# Editing a nanobody against a cupin mannose-6-phosphate isomerase

A phenylalanine on a beta strand marks this site on the cupin-superfamily mannose-6-phosphate isomerase of Thiohalomonas denitrificans. Nearby lie a glycine-rich loop and the tyrosine that ends the chain. Every structure and binding effect described here comes from computation, not measurement.

Target sequence: MRTYTIMPENGFHVLGKSDRSEAATMVLEAGETTGGADNRHSGSDQWLYVLQGSGEATVGDASVGLTPGMLLLIEAGETHQVSASPDGPLQTLNFYAPPAY

Starting nanobody: QVQLVESGGGSVQAGGSLRLSCAASGSISDFKTMGWFRQAPGKEREGVAALIVGIQFPYYADSVKGRFTVSLDNAKNTVYLQMNSLKPEDTALYYCAASLEIPSGILPPSEVDYWGQGTQVTVSA

Co-folded model of the target and the binder:
């Protein structure tokens, strides 16, 4: 059994992984964007949970506003981009299955 | 063999913009991080910007935040550094770098696995 205390810090931080899954925090500074037109999932699904803040995710051709408590599935092969609101940082907890990082 | 080839350097007046390119020979999908370093004459090489490949998560040195943007075009195996609002202090030889590691911040030189040869950026007052 392994336990982790989630203390989000600016940047992308792998918390831990097994052979089958991986957990990471991702904190985007206000107005920052990650992702893009390329689809660099190493064959992994990504579950993105919003801990704090707000922003927007674009997955393929669809977009959704991000707010605390949302859980987003980005399936393997889907292009995606995530942006923090200009008003503050976006803090997320992410799971990859299988590990991506 | 992986090679990193920088281009887009040159001379510009303060307040100007330049876009640096770094073409990788081979697949950049094997790299976990790509980034840009710079070295002014008589100074140590310093990290400027880094990008965690795949998620394209950017890191920036404090001195360039809000002015520089790092990005990746996977189809061209090319990482870019868009440099806006250039200052004379940005004058340096700029290096592309790649790593097999994910850093906890801007990419440190000790974690770089591959270096480019550099492209000169000169910003006149």

Residues are numbered sequentially along each chain, without an antibody numbering scheme. The starting binder touches target Phe12 through Ile52, Ile55, Phe57 and Tyr59 of CDR2 and Ile102 of CDR3. Each mutant is made from, and compared with, the best design so far, called the parent.

## Mutant 1: Q56G, F57Y, P58K

Would these CDR2 edits be worth keeping for binding?

Prediction: Yes, binding improves. Binder Tyr57 keeps phenylalanine's contacts with target Gly11, Phe12, Met26, Val27 and Leu28, and adds hydrogen bonds to the Gly11 and Val27 backbone. Binder Gly56 gives up glutamine's bonds to target Thr34 and Asp38 but pairs backbones with Gly35, to which binder Lys58 also bonds. No edit can be credited separately, and all three enter the parent.

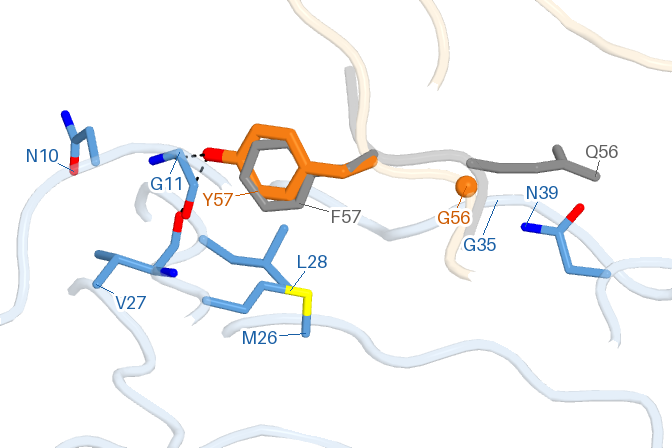
F57Y and Q56G near target Gly11, Val27 and Gly35, with old side chains gray, new ones orange and target residues blue. The close-ups each come from a single predicted structure, whose polar contacts are dashed; only those that persist from model to model count as bonds in the text.

## Mutant 2: I55P, Y57M, I102A

True or false: this mutant and the parent bind about equally?

Prediction: False; it binds far worse, with no reliable placement on the target. In the parent, all three binder side chains touch target Phe12, and Ile55 also reaches Met26, His41 and Tyr101. Proline lacks a backbone NH, methionine lacks a ring and alanine is short, so any could be responsible.

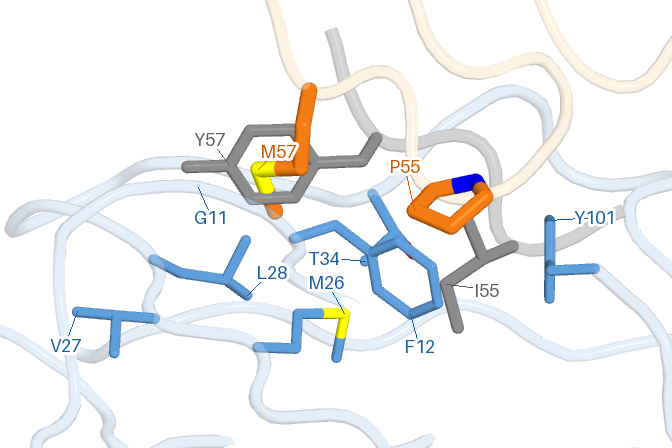
I55P and Y57M near target Phe12, Met26 and Tyr101.

## Mutant 3: I52M, I55P, Y57M

Do these edits make the binder stickier?

Prediction: No, far less sticky, and the model cannot place it with confidence. Binder Ile52, which lies against target Phe12 and Tyr101, becomes a longer, more flexible methionine. The edits shared with mutant 2 are natural suspects, though neither is isolated.

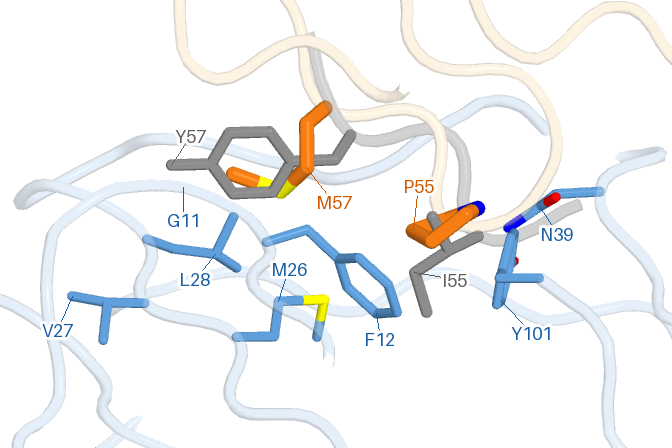
I55P and Y57M near target Phe12, Leu28 and Asn39.

## Mutant 4: Y57N, Y59G, I102L

Would adopting this set pay off in binding?

Prediction: No, binding declines sharply, and the docking is uncertain. The parent's Tyr57 and Tyr59 both touch target Gly11 and bond to target backbone. Replacing both rings with small residues probably strips away too much surface.

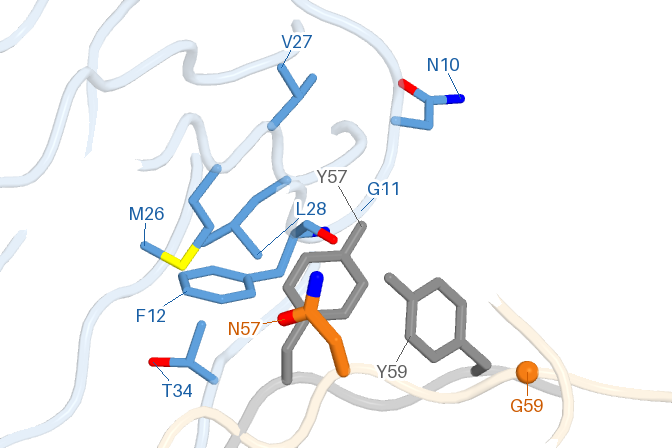
Y57N and Y59G near target Gly11, Phe12 and Val27.

## Mutant 5: I102L

Claim: I102L and the parent bind about equally. True or false?

Prediction: True, about equally. In CDR3, leucine keeps isoleucine's contacts with target Phe12 and Tyr101 and adds Val14. This hydrophobic patch appears to accept either shape, which suggests the tyrosine edits caused mutant 4's decline. The parent stays.

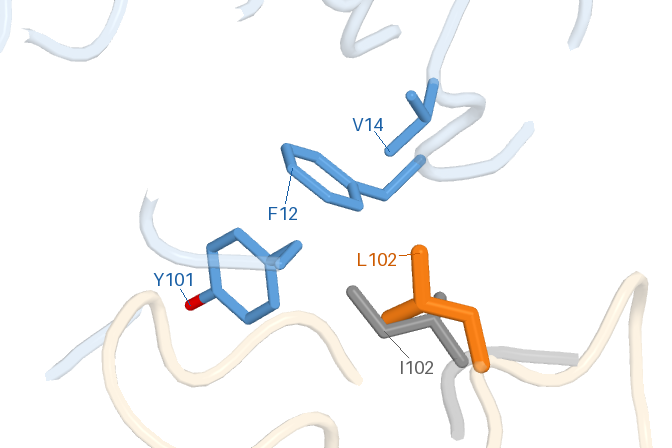
I102L beside target Phe12, Val14 and Tyr101.

## Mutant 6: Y57L, Y59F, P103D

Is the binder stickier with these edits?

Prediction: No, less sticky. Binder Leu57 loses tyrosine's hydrogen bonds and its contacts with target Met26 and Val27, though it reaches Glu32. Binder Phe59, lacking a hydroxyl, no longer bonds to target Phe12, and Asp103 in CDR3 loses proline's faint contact there. The binder shifts, plausibly because its polar anchors are gone.

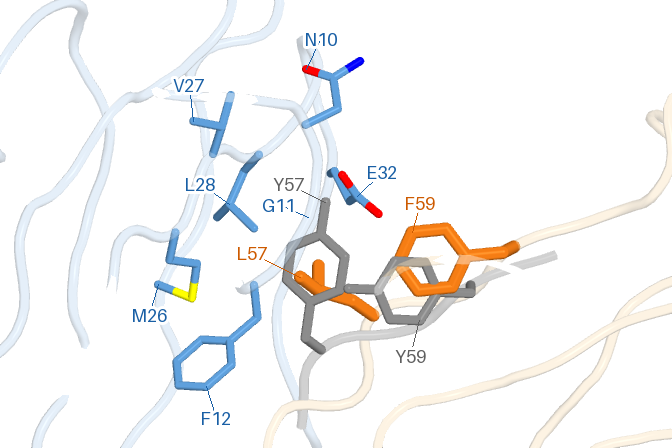
Y57L and Y59F near target Gly11, Phe12 and Glu32.

## Mutant 7: K58P

If K58P were adopted, would it be worth keeping?

Prediction: Yes, binding improves greatly. Restoring proline sacrifices lysine's bond to target Gly35 for light contact with Leu28 and Glu32 through Gly35. Binder Ile55 gains a backbone bond to target His41, and binder Lys32 no longer sits near the like charge of target Lys17. Proline may stiffen CDR2 in a suitable shape. It joins the parent, leaving Q56G and F57Y as the only differences from the start.

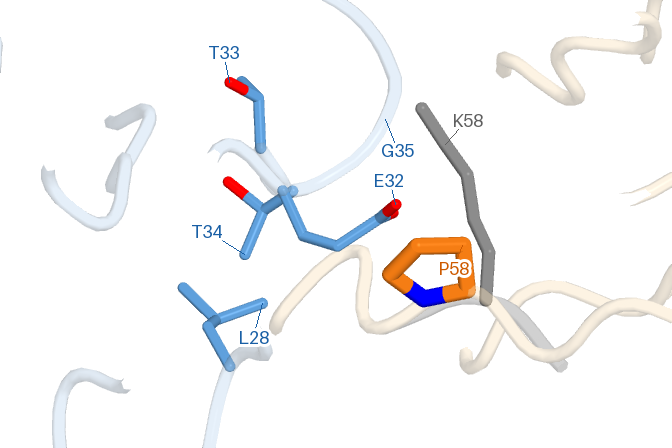
K58P beside target Leu28, Glu32, Thr34 and Gly35.

## Mutant 8: Y57W

True or false: Y57W binds about as well as the parent?

Prediction: False; it binds far worse, and no trustworthy complex emerges. Tryptophan is aromatic too, but probably too bulky for the space among target Gly11, Met26 and Leu28, and it lacks tyrosine's hydroxyl.

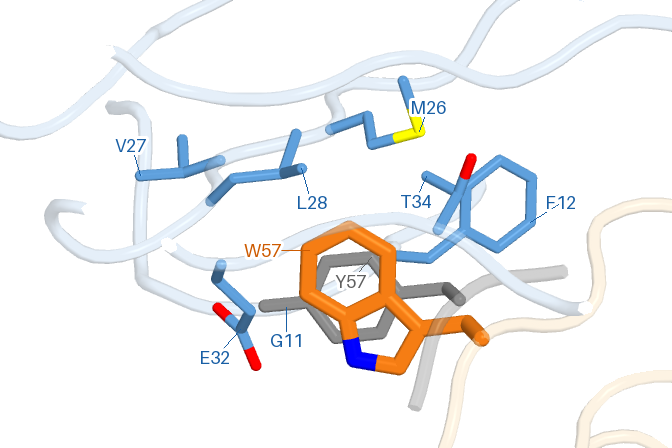
Y57W near target Gly11, Met26 and Leu28.

## Mutant 9: V53I

Does V53I make the binder stickier?

Prediction: Yes, stickier. Both valine and isoleucine at this CDR2 position bond to target Tyr101 through their backbone, so the contacts do not explain the gain. Ile53 is carried forward.

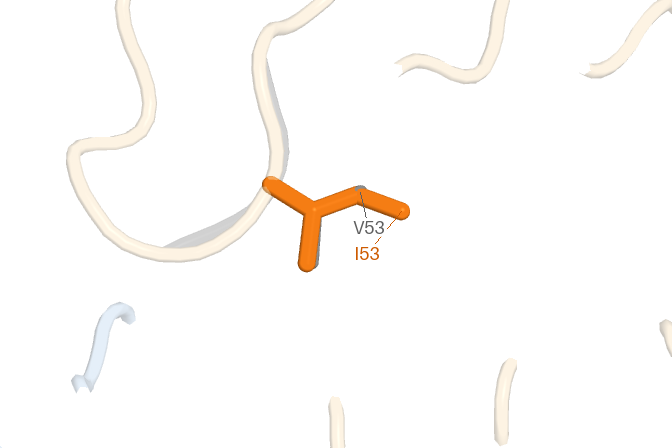
V53I, with no target residue close enough to be drawn.

## Mutant 10: L51T, I52V, G56N

Are these CDR2 edits worth keeping for binding?

Prediction: No, binding falls steeply. Binder Asn56 adds hydrogen bonds to target Gly35 and Asn39, Val52 retains isoleucine's partners, and Thr51 loses leucine's glancing contact with target Gly35. However, the backbone bonds from binder Gly54, Ile55 and Asn74 to target His80, His41 and Asp38, respectively, disappear. The new bonds may come at the cost of the loop's overall fit.

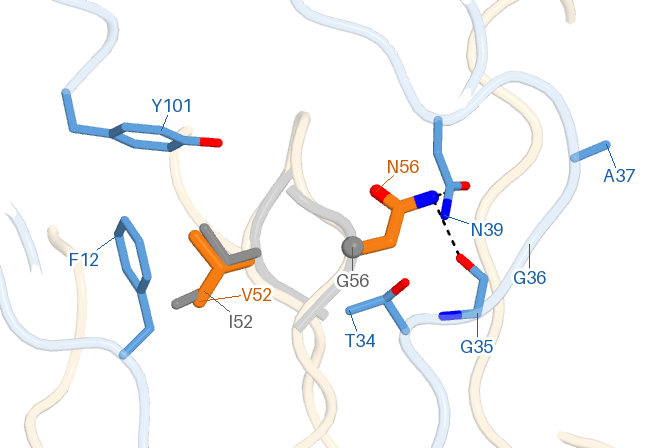
G56N and I52V near target Phe12, Gly35 and Asn39.

## Mutant 11: G54L, G56S, Y59F

Claim: this mutant matches the parent in binding. True or false?

Prediction: False; it binds far worse and finds no dependable orientation. The parent's Gly54 and Gly56 pair backbones with target Arg40 and Gly35, a close approach that side chains could obstruct. Binder position 59 also loses its hydroxyl, so the cause is not isolated.

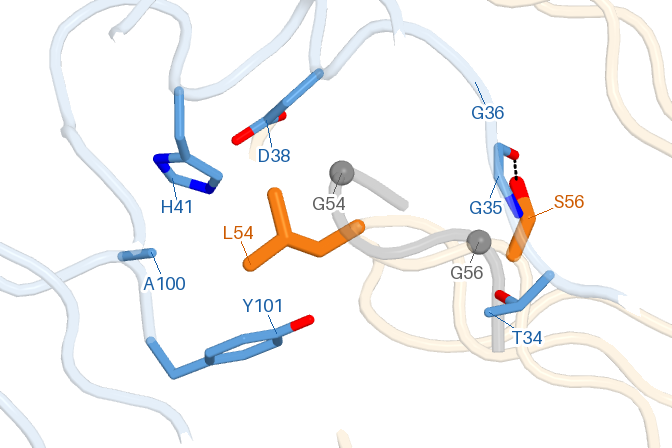
G54L and G56S near target Gly35, His41 and Tyr101.

## Mutant 12: I52Y, Y57R, S104R

Do these edits make the nanobody stickier?

Prediction: No, much less sticky, with its position unresolved. Binder Tyr52 adds bulk beside target Phe12, while Arg57 brings charge to a largely nonpolar patch; either could disrupt the fit. In CDR3, Arg104 replaces a serine that only grazes target His13.

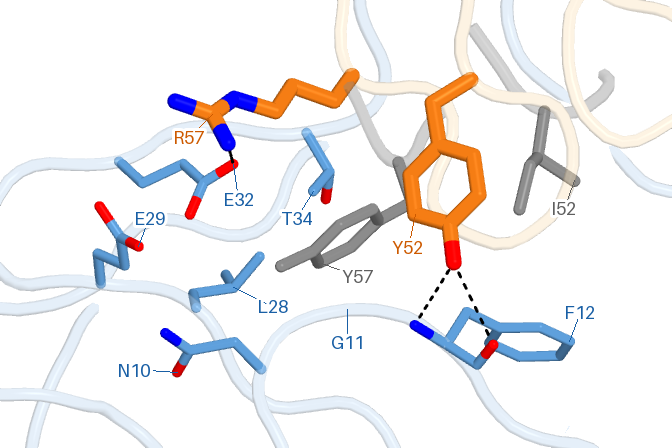
Y57R and I52Y near target Phe12, Leu28 and Glu32.

## Mutant 13: L100D, I102L, P103Y

Would these CDR3 edits be worth adopting?

Prediction: Yes, binding improves. Binder Leu102 touches the same target residues as this parent's isoleucine, and neither Asp100 nor Tyr103 holds a steady contact. Elsewhere, binder Lys32 bonds to target Ala100, and framework residues Ser71 and Leu72 engage target Gly35. The effect may be indirect, and no edit earns sole credit. All three pass into the parent.

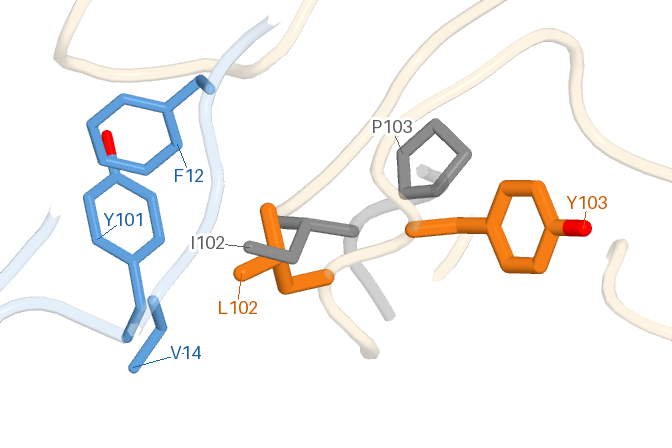
I102L and P103Y with target Phe12, Val14 and Tyr101.

## Mutant 14: Y57L

True or false: Y57L and the parent bind about equally?

Prediction: False; it binds far worse. Leucine keeps contact with target Gly11 and Phe12 but loses Met26, Val27, Leu28 and tyrosine's hydrogen bonds. The binder's backbone bonds to target His41 and His80 also go, suggesting that Tyr57 helps seat the whole loop.

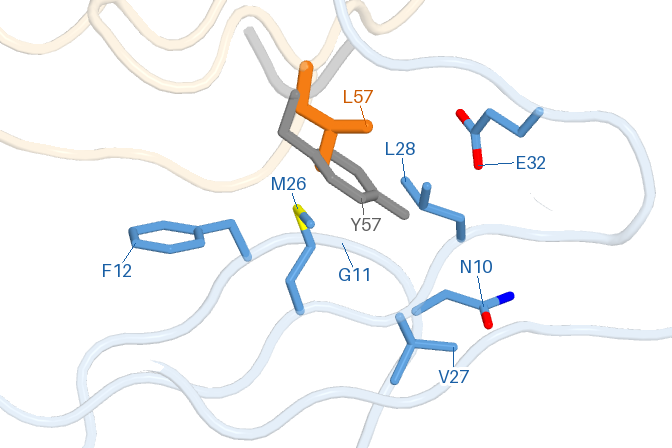
Y57L near target Gly11, Phe12, Met26 and Leu28.

## Mutant 15: L102V

Does L102V make the binder stickier?

Prediction: No, less sticky. Valine still touches target Tyr101 but loses Phe12 and Val14. It seems too short to span a patch that leucine and isoleucine both cover.

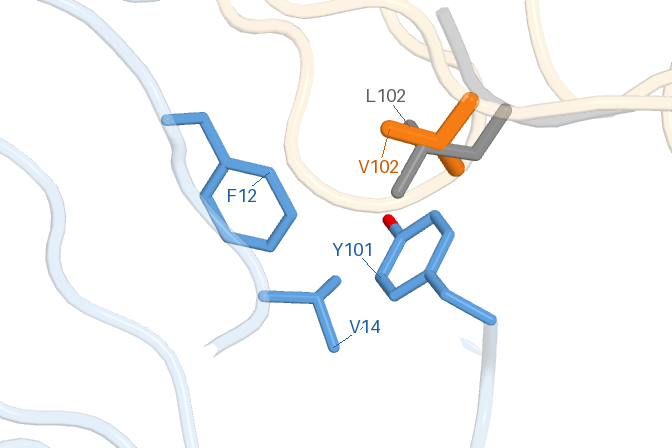
L102V beside target Phe12, Val14 and Tyr101.

## Mutant 16: Y57H

If Y57H were adopted, would it benefit binding?

Prediction: No, binding drops markedly. Histidine retains most of tyrosine's nonpolar contacts, but loses target Val27 and the hydrogen bonds to target backbone. Framework bonds to target Gly35 and Asp38 vanish too. A smaller, more polar ring apparently lacks the necessary reach.

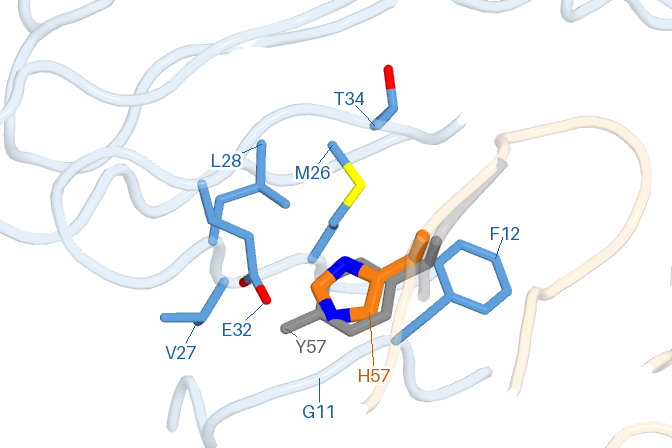
Y57H near target Gly11, Met26 and Val27.

## Mutant 17: I55L

Claim: I55L binds about as well as the parent. True or false?

Prediction: False; it binds worse. Like isoleucine, leucine touches target Phe12 and Met26 and makes backbone bonds to His41 and Tyr101. Only binder Lys32's contact with target Tyr101 is lost, so the contacts explain little. Isoleucine's branching may simply fit better.

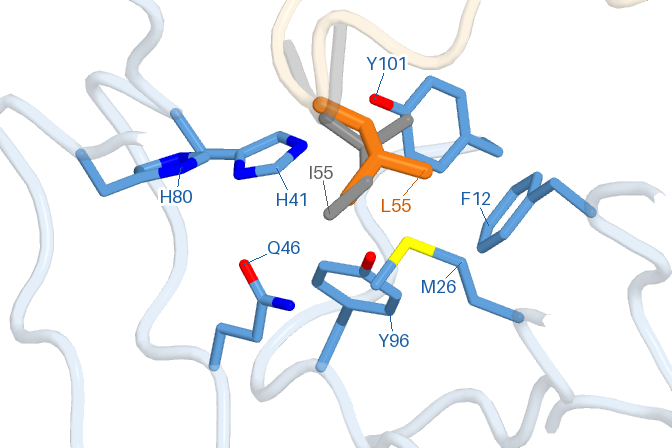
I55L near target Phe12, Met26, His41 and Tyr101.

## Mutant 18: G54L

Is the binder stickier with G54L?

Prediction: No, far less sticky, with no credible bound arrangement. The parent's Gly54 bonds through its backbone to target Arg40 and His80. Leucine probably crowds that approach or disfavors the loop's shape, and this edit could account for mutant 11 by itself.

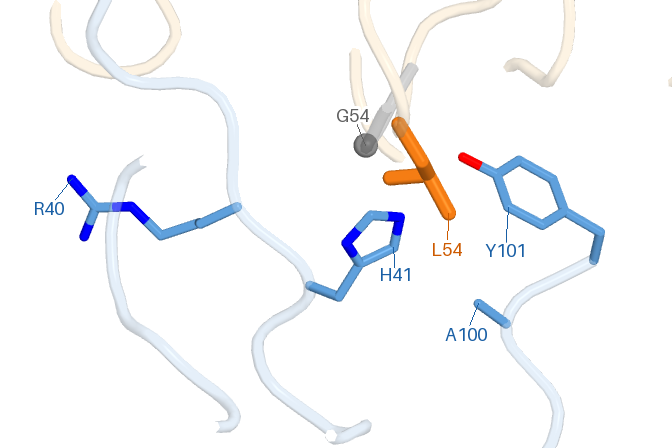
G54L near target Arg40, His41 and Tyr101.

## Mutant 19: L51M, G54D, S104A

Would this set be worth keeping for binding?

Prediction: No, binding declines severely, and the placement is unreliable. Binder Met51 replaces a leucine that only brushes target Gly35, and Ala104 lacks the hydroxyl of a serine that now bonds to the target's Phe12 backbone. Losing binder Gly54 is the likeliest cause, given mutant 18, but is not isolated here.

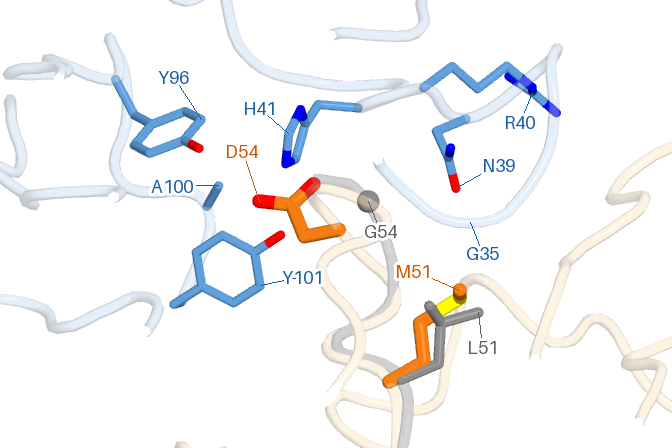
G54D and L51M, laid onto the parent's pose, near target Gly35, Arg40 and His41.

## The resulting design

Mutant 13 is the best overall, carrying V53I, Q56G, F57Y, L100D, I102L and P103Y. It is predicted to bind far better than the start, with a confidently modelled interface.

Final nanobody: QVQLVESGGGSVQAGGSLRLSCAASGSISDFKTMGWFRQAPGKEREGVAALIIGIGYPYYADSVKGRFTVSLDNAKNTVYLQMNSLKPEDTALYYCAASDELYSGILPPSEVDYWGQGTQVTVSA

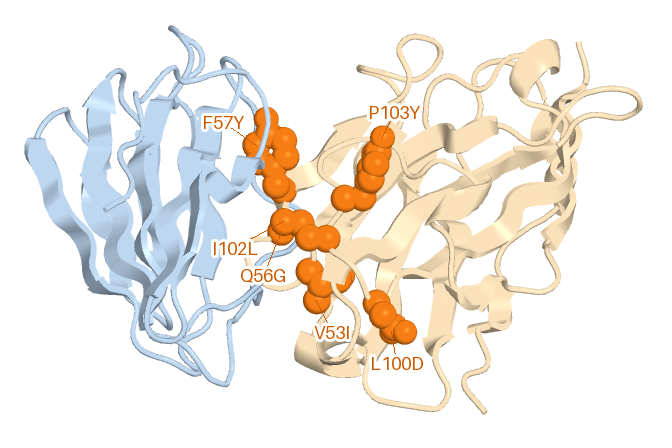
The whole final complex, with the target pale blue, the binder pale orange and side chains that differ from the start as orange spheres.

## What this target wants

The predictions favor a hydrophobic grip around target Phe12, made by binder Ile52, Ile55 and a leucine or isoleucine at 102. They favor tyrosine at binder position 57, whose ring covers target Met26 and Leu28 while its hydroxyl can reach the backbone. Binder Tyr59 and Ser104 add bonds to the target's Phe12 backbone, though neither is tested alone.

Within CDR2, the predictions prefer isoleucine at 53, proline at 58 and glycine at 54 for close backbone pairing. Glycine at 56 also suits, although it is only changed in combination. They argue against adding a side chain at binder position 54, replacing Tyr57 with leucine, histidine or tryptophan, swapping Ile55 for leucine, or shortening position 102 to valine.